Substitutions in a minibinder against a Janthinobacterium GNAT family acetyltransferase

The target was an acetyltransferase (GNAT) family protein from Janthinobacterium.

Target sequence: MNTALDLRREQASAAELMTHFLACDPAFLASLRARTSLPDYASKLHARALRFEAWSGGRLAGLLAVYHDSTAGVAYISNVSVLTDYCRQGVASQMLTTCLAHARQQGLRAITLEVARDNQPAIALYHRHGFSPLPGADDERLRMQLQFRHP

Starting binder sequence: MKGLSKSEQREYLKELAKKLKDEADYIDKKLMFAQDLINRLNALLNSGDLSKENIKKMRNLISRIEDIQEEVEDFLGRVEEKIEKAKEYIS

A model of the two together, with the target as the first chain:
Amino acid sequence: MNTALDLRREQASAAELMTHFLACDPAFLASLRARTSLPDYASKLHARALRFEAWSGGRLAGLLAVYHDSTAGVAYISNVSVLTDYCRQGVASQMLTTCLAHARQQGLRAITLEVARDNQPAIALYHRHGFSPLPGADDERLRMQLQFRHP
Amino acid sequence: MKGLSKSEQREYLKELAKKLKDEADYIDKKLMFAQDLINRLNALLNSGDLSKENIKKMRNLISRIEDIQEEVEDFLGRVEEKIEKAKEYIS
């Protein structure tokens, strides 16, 4: 655990998820609001997603949301967000490490995400965690996948 | 639920319900993504630009939509099987 982060599972209330998003980078928040109403998004994540939460000083500093299809053995990461004050401090990497360990423990065979092609820092992060590009990605977005080995 | 205690039957049904909910939530997310892909395809079609570059973009979008359609069809088949098994266990 780097810089006194407390990693938790599904403890944030819908209100705390809202507070997190409102305190994220303005460009991220604007992009999110263009796709959905923020209360609806927070409510759906609270009710439906598996969450890996990075807490520091009573604040939700980072949020990773993932959905599992256990019969197909796959998962989809739908949200990775970190408060501006906590960027570049390994928060996303720690949440990813925990998320991948959990998915492996659950017996999943693969986990997939999408990322903007111009988001090189995020792409580099996912590469470091073992994700590789999938074929058939479009010009704007890159699909990346990690396949688990289960002996 | 033949051969199971009442406590084991309740736990089995709880686990089945959780799996169905998790899978439904996954598919719902895929359907929302398919809607985004369809919107992007429609934008390209409405542009009227039939260059080789834009046709390639359309083919990629169609392929991704077809992949999601396959996932949805597989999910629906699994739901039917799970429902039939649940009916057998509580009959």
């Amino acid at each position: 655990m780097n810089t006194a982060l407390d990693l938790r599972r599904e403890q944030a209330s819908a209100a705390e998820l809202m507070t997190h998003f409102l305190a994220c980078d303005p460009a991220f928040l604007a992009s999110l609001r263009a796709r959905t109403s923020l209360p609806d998004y927070a409510s759906k994540l609270h009710a439906r997603a598996l969450r890996f939460e990075a807490w520091s000083g009573g604040r939700l500093a980072g949020l990773l949301a993932v959905y599992h299809d256990s019969t197909a053995g796959v998962a989809y990461i739908s949200n990775v967000s970190v408060l501006t004050d906590y960027c570049r401090q390994g928060v996303a990497s720690q949440m990813l490490t925990t998320c991948l360990a959990h998915a492996r423990q659950q017996g999943l065979r693969a986990i997939t995400l999408e990322v903007a092609r111009d988001n090189q820092p995020a792409i580099a992060l996912y590469h470091r965690h073992g994700f590789s590009p999938l074929p058939g990605a479009d010009d704007e977005r890159l699909r990346m996948q990690l396949q688990f080995r289960h002996p | 639920m033949k051969g199971l205690s009442k406590s084991e039957q309740r736990e089995y049904l709880k686990e089945l319900a959780k799996k169905l909910k998790d899978e439904a939530d996954y598919i719902d997310k895929k359907l929302m993504f398919a809607q985004d892909l369809i919107n992007r395809l429609n934008a390209l079609l409405n542009s009227g630009d039939l260059s080789k570059e834009n046709i390639k973009k359309m083919r990629n979008l169609i392929s991704r939509i077809e992949d999601i359609q396959e996932e949805v069809e597989d999910f629906l088949g699994r739901v039917e099987e799970k429902i039939e098994k649940a009916k057998e266990y509580i009959s």

All structures and effects on binding described here were computed, so they are plausible estimates rather than measurements.

The first mutant, R78K in the binder's second helix, scored below the starting design. R78 had formed a salt bridge with target D69 and rested against target T71. Lysine kept the positive charge, yet the mutant could not be placed reliably on the target. Charge alone was apparently insufficient, and the reach and flat guanidinium group of arginine may have mattered too.

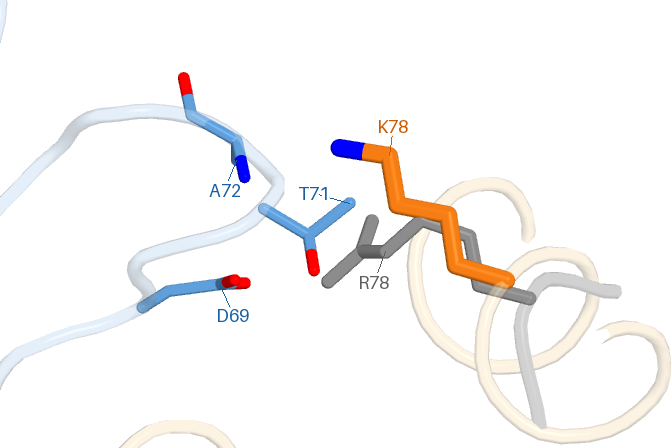
R78K overlaid on the starting pose near target D69, T71 and A72, with the old side chain in gray, the new one in orange and target residues in blue. In every panel, a dashed line is a polar contact in that particular model; only those that persist from model to model count as bonds in the text.

R40G, in the first helix, was predicted to be harmful. The arginine had paired with D138 and E140 in an acidic loop of the target, and with glycine the binding mode became uncertain. Losing those salt bridges was a likely cause, although glycine may also have loosened the helix.

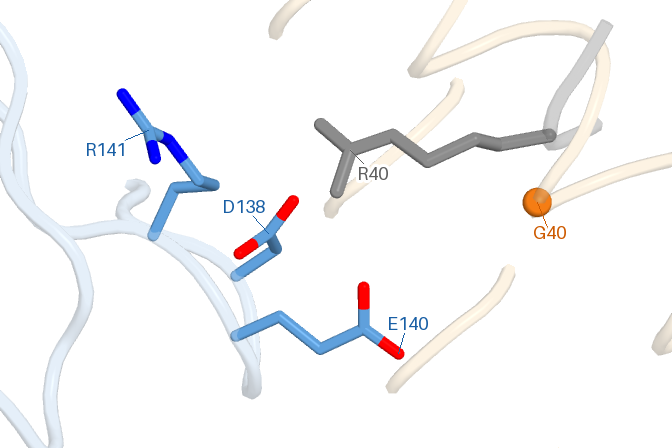
R40G beside target D138, E140 and R141.

The predicted effect of D28I, also in the first helix, was negative. Binder D28 had made a salt bridge with R48 on a target helix. No dependable complex emerged for the mutant, but isoleucine cannot form that bridge and presumably offered little to a charged patch.

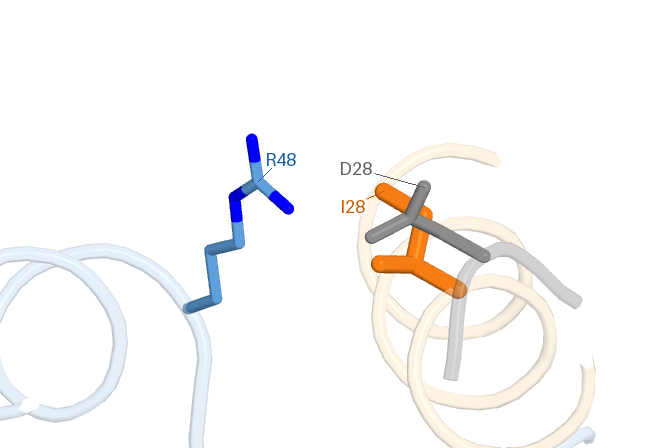
D28I overlaid on the starting pose, next to target R48.

Y26F scored below the starting design. From the first helix, Y26 had nestled against target Y67, H68, D69, V74, A75 and Y76, all in strands. Phenylalanine lacks only the hydroxyl, yet that difference left the binder's placement in doubt, suggesting that the polar tip of the ring mattered.

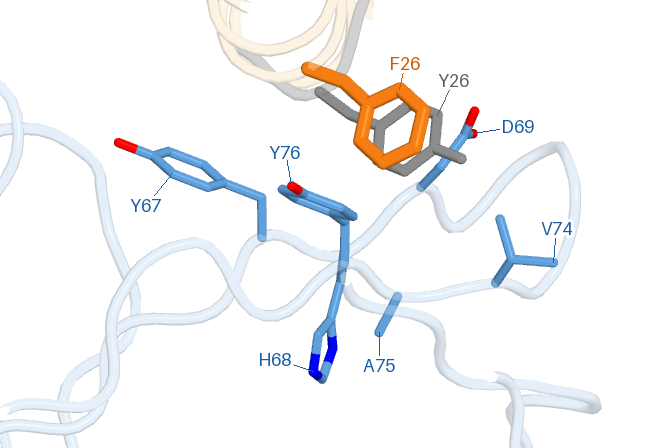
Y26F among target Y67, H68, D69, V74, A75 and Y76.

Serine at the same position, Y26S, was predicted to be harmful. It kept a hydroxyl but gave up the ring that had covered the target's strands, and it yielded no trustworthy pose. Serine was probably too short to fill that space or put its hydroxyl where tyrosine's had been.

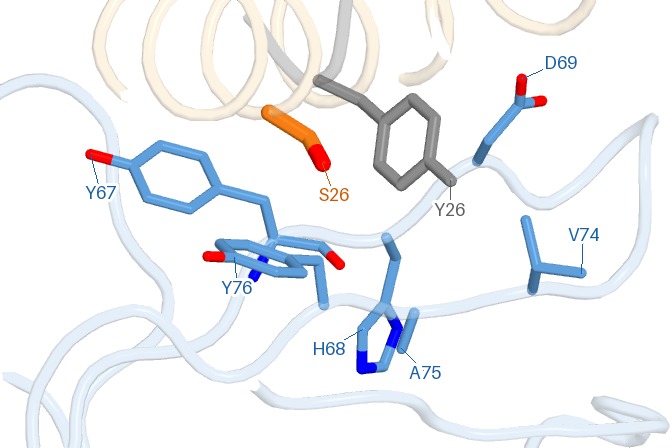
Y26S overlaid on the starting pose, with target Y67 to D69 and V74 to Y76.

E23L, in the first helix, had a negative predicted effect, so the starting design remained the current lead. E23 had sat against the like-charged target D69 while hydrogen bonding to the side chain and backbone of target T71. Leucine removed the charge, but the mutant had no well-defined position on the target. A bulky hydrocarbon unable to hydrogen bond may have been a poor match for this polar spot.

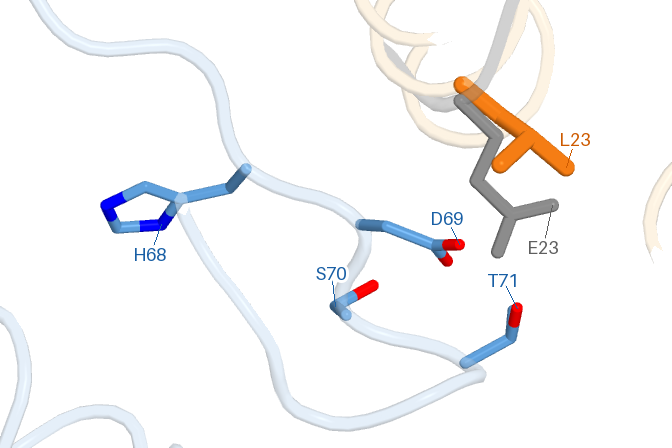
E23L near target H68, D69, S70 and T71.

K29A, in the first helix, scored far above the starting design and became the current lead. The lysine had lain against target Y67, Y76 and S78, and alanine kept the contacts with the tyrosines. Elsewhere, binder D28 gained a salt bridge with target K44, while binder R40 and L61 picked up packing against target E140 and D138, respectively. A long, charged side chain is costly to bury against aromatic rings, and a methyl group probably let the whole helix settle more comfortably.

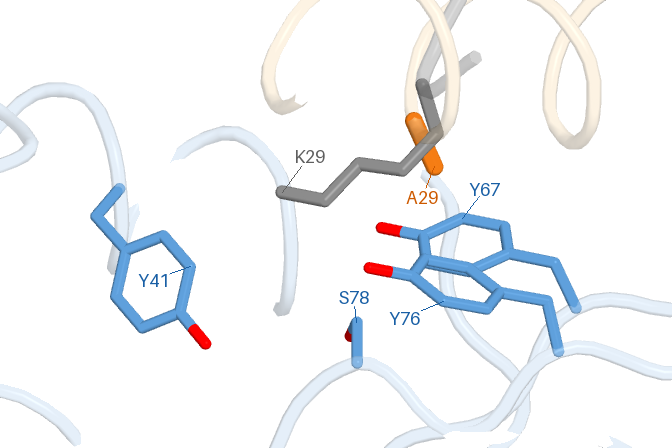
K29A with target Y41, Y67, Y76 and S78.

Added to K29A, the neighboring substitution K30F was predicted to be very harmful. In the current lead, K30 leaned on target Y76, whereas the mutant could not be docked with any certainty. Aromatic rings can stack, but a rigid phenylalanine may not have fitted where a flexible lysine did.

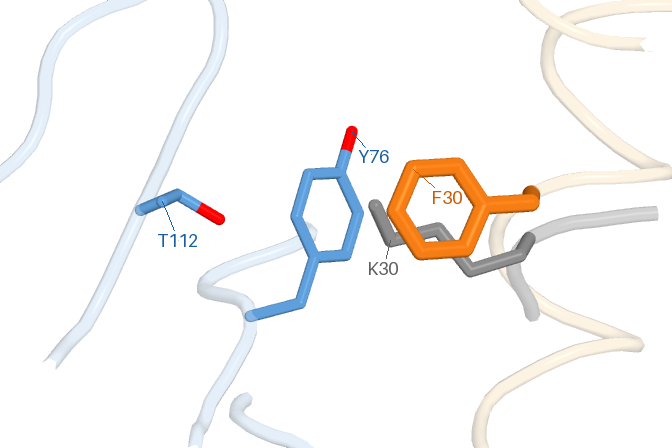
K30F beside target Y76 and T112.

F33Q, in the first helix, was predicted to be helpful and was carried forward with K29A. Phenylalanine had pressed against target E114 and R141, both charged strand residues. Glutamine stayed against E114 and added a hydrogen bond to it, and binder D36 came into contact with target R35. An amide that could donate a hydrogen bond to the carboxylate seemed to suit this surface better than a nonpolar ring.

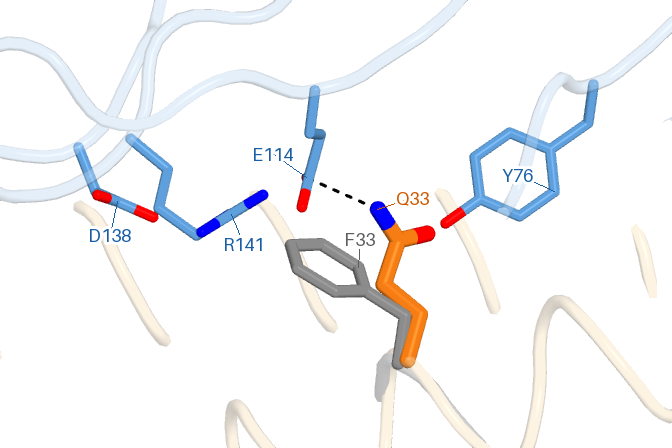
F33Q with target Y76, E114, D138 and R141.

D25Y, in the first helix, scored about level with the current lead and was not kept. Both aspartate and tyrosine lay against target R48 and Y67. Binder R40 gained a contact with target R141, while binder D36 lost its contact with target R35. The larger ring found no new partners, and the position appeared tolerant of quite different side chains.

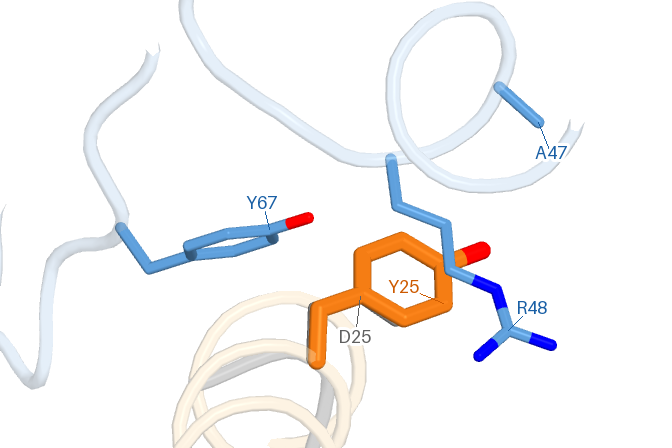
D25Y near target A47, R48 and Y67.

Y26F, this time on top of K29A and F33Q, had a negative predicted effect. Phenylalanine touched the same strand residues as tyrosine, but binder E23 lost its hydrogen bond to the backbone of target T71. The hydroxyl may have helped position this part of the interface, though the contacts of residue 26 itself did not explain the preference.

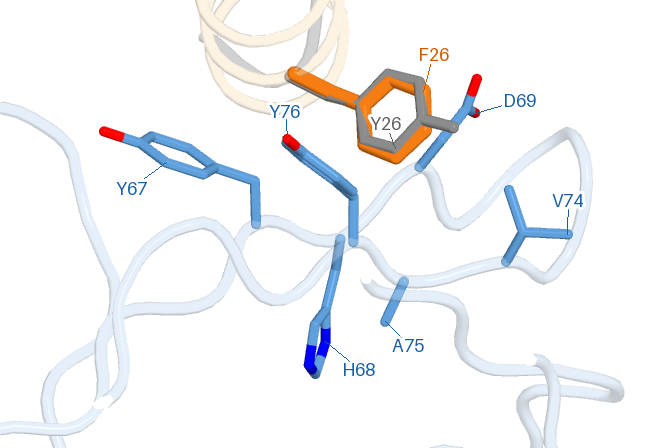
Y26F against target Y67, H68, D69, V74, A75 and Y76.

Y26G scored far below the current lead. It deleted the side chain that had spanned target Y67 to D69 and V74 to Y76, and no reliable bound arrangement remained. Together with the serine and phenylalanine mutants, this pointed to the tyrosine as an anchor.

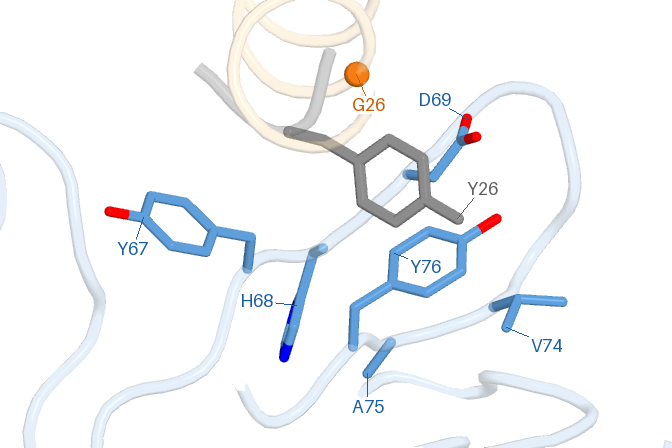
Y26G with target Y67 to D69 and V74 to Y76.

For K30Y, the predicted effect was strongly negative. As with phenylalanine, replacing the lysine that rested on target Y76 left the complex poorly defined. A hydroxyl did not rescue the ring, so bulk and rigidity, or the loss of the positive charge, were plausible causes in both mutants.

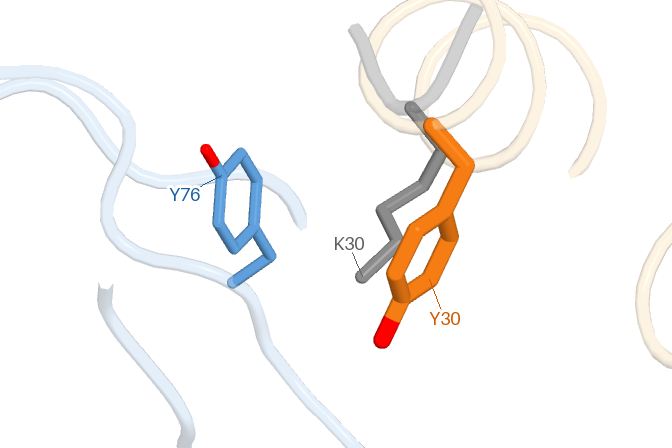
K30Y next to target Y76.

E23G scored above the current lead and joined K29A and F33Q. Glycine only grazed target H68 and D69, giving up the hydrogen bonds to target T71 but also ending the charge conflict with D69. On the binder's second helix, F75 now met target D69, and R78 gained a hydrogen bond to target T71 and a contact with target A72. Leucine had also removed the charge without helping, albeit in the starting design, so the gain may have depended on making room as well.

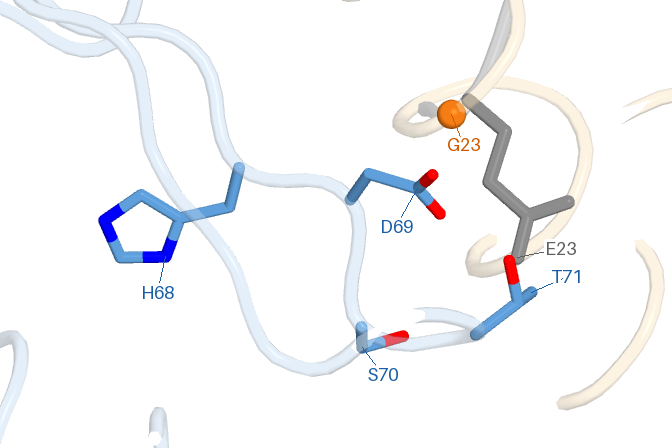
E23G near target H68, D69, S70 and T71.

M32D, in the first helix, was predicted to be harmless but brought no advantage, and methionine stayed. M32 had packed against target T36 and Y41, whereas aspartate formed a salt bridge with target K44. Packing was apparently traded for a charge pair of similar worth.

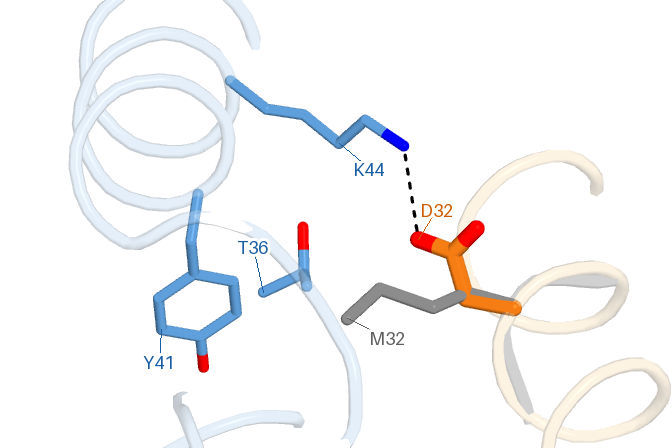
M32D with target T36, Y41 and K44.

R40Y scored below the current lead. Tyrosine still touched target E140 but lost the salt bridges to it and to target D138. Binder D36 gained a salt bridge with target R35, while binder E53 came close to the like-charged target D139. As with R40G, the result suggested that the acidic loop favored a positive partner.

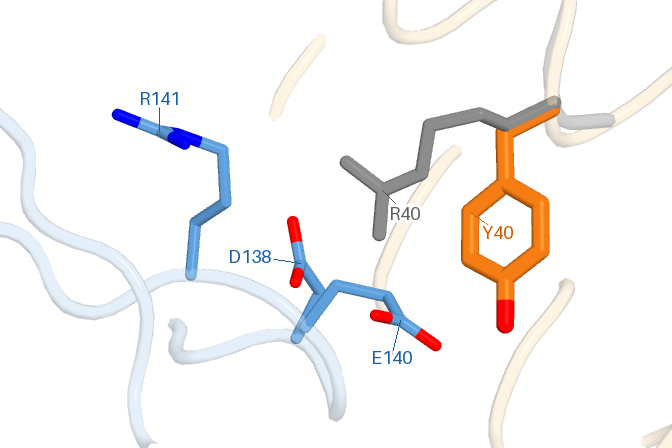
R40Y beside target D138, E140 and R141.

F75I, in the second helix, was predicted to be harmful and was dropped. Phenylalanine had rested on target D69, which isoleucine scarcely reached, and binder R78 lost its hydrogen bond to target T71. The shorter, branched side chain probably gave less support to this part of the interface.

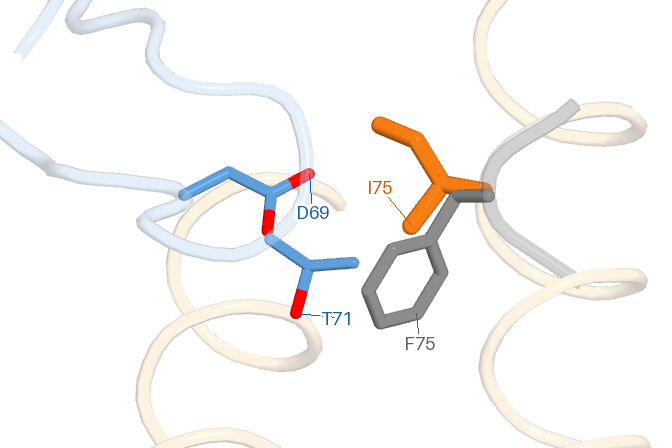
F75I near target D69 and T71.

The best design overall carried E23G, K29A and F33Q. It scored far above the starting design, and its interface was predicted with confidence.

Final binder sequence: MKGLSKSEQREYLKELAKKLKDGADYIDAKLMQAQDLINRLNALLNSGDLSKENIKKMRNLISRIEDIQEEVEDFLGRVEEKIEKAKEYIS

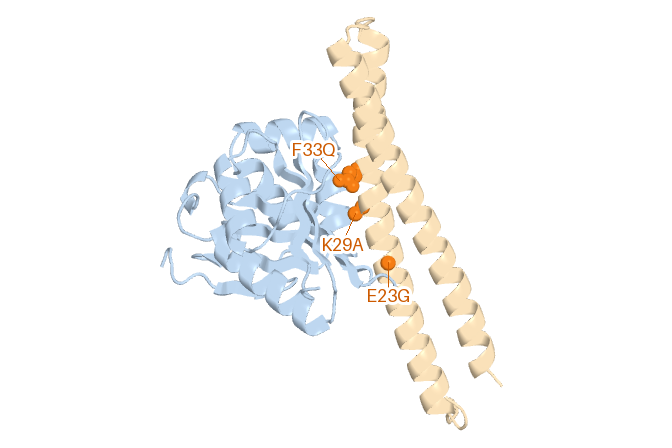
The whole final complex, with the target in pale blue, the binder in pale orange and the substitutions E23G, K29A and F33Q marked as orange spheres.

Against this target, the predictions favored a first helix with tyrosine at binder position 26, lying across target Y67 to D69 and V74 to Y76, and a small side chain at 29 against target Y67 and Y76. They preferred flexible lysine at binder position 30, glycine at 23 near target D69, and a hydrogen bonding glutamine at 33 facing target E114. On the second helix, they favored phenylalanine at 75 against target D69 and arginine at 78 against target D69 and T71.

Around that center, the predictions favored complementary charges, with binder D28 facing target K44 and R48, and binder R40 facing target D138 and E140. Binder R64 also bridged to target E114 and D138, though it was never varied. Binder positions 25 and 32 each tolerated the one alternative tried. The changes to avoid in the binder, by these predictions, were replacing Y26 even with phenylalanine, putting an aromatic ring at 30 or leucine at 23, removing the charge at 28 or 40, and shortening F75 to isoleucine or R78 to lysine.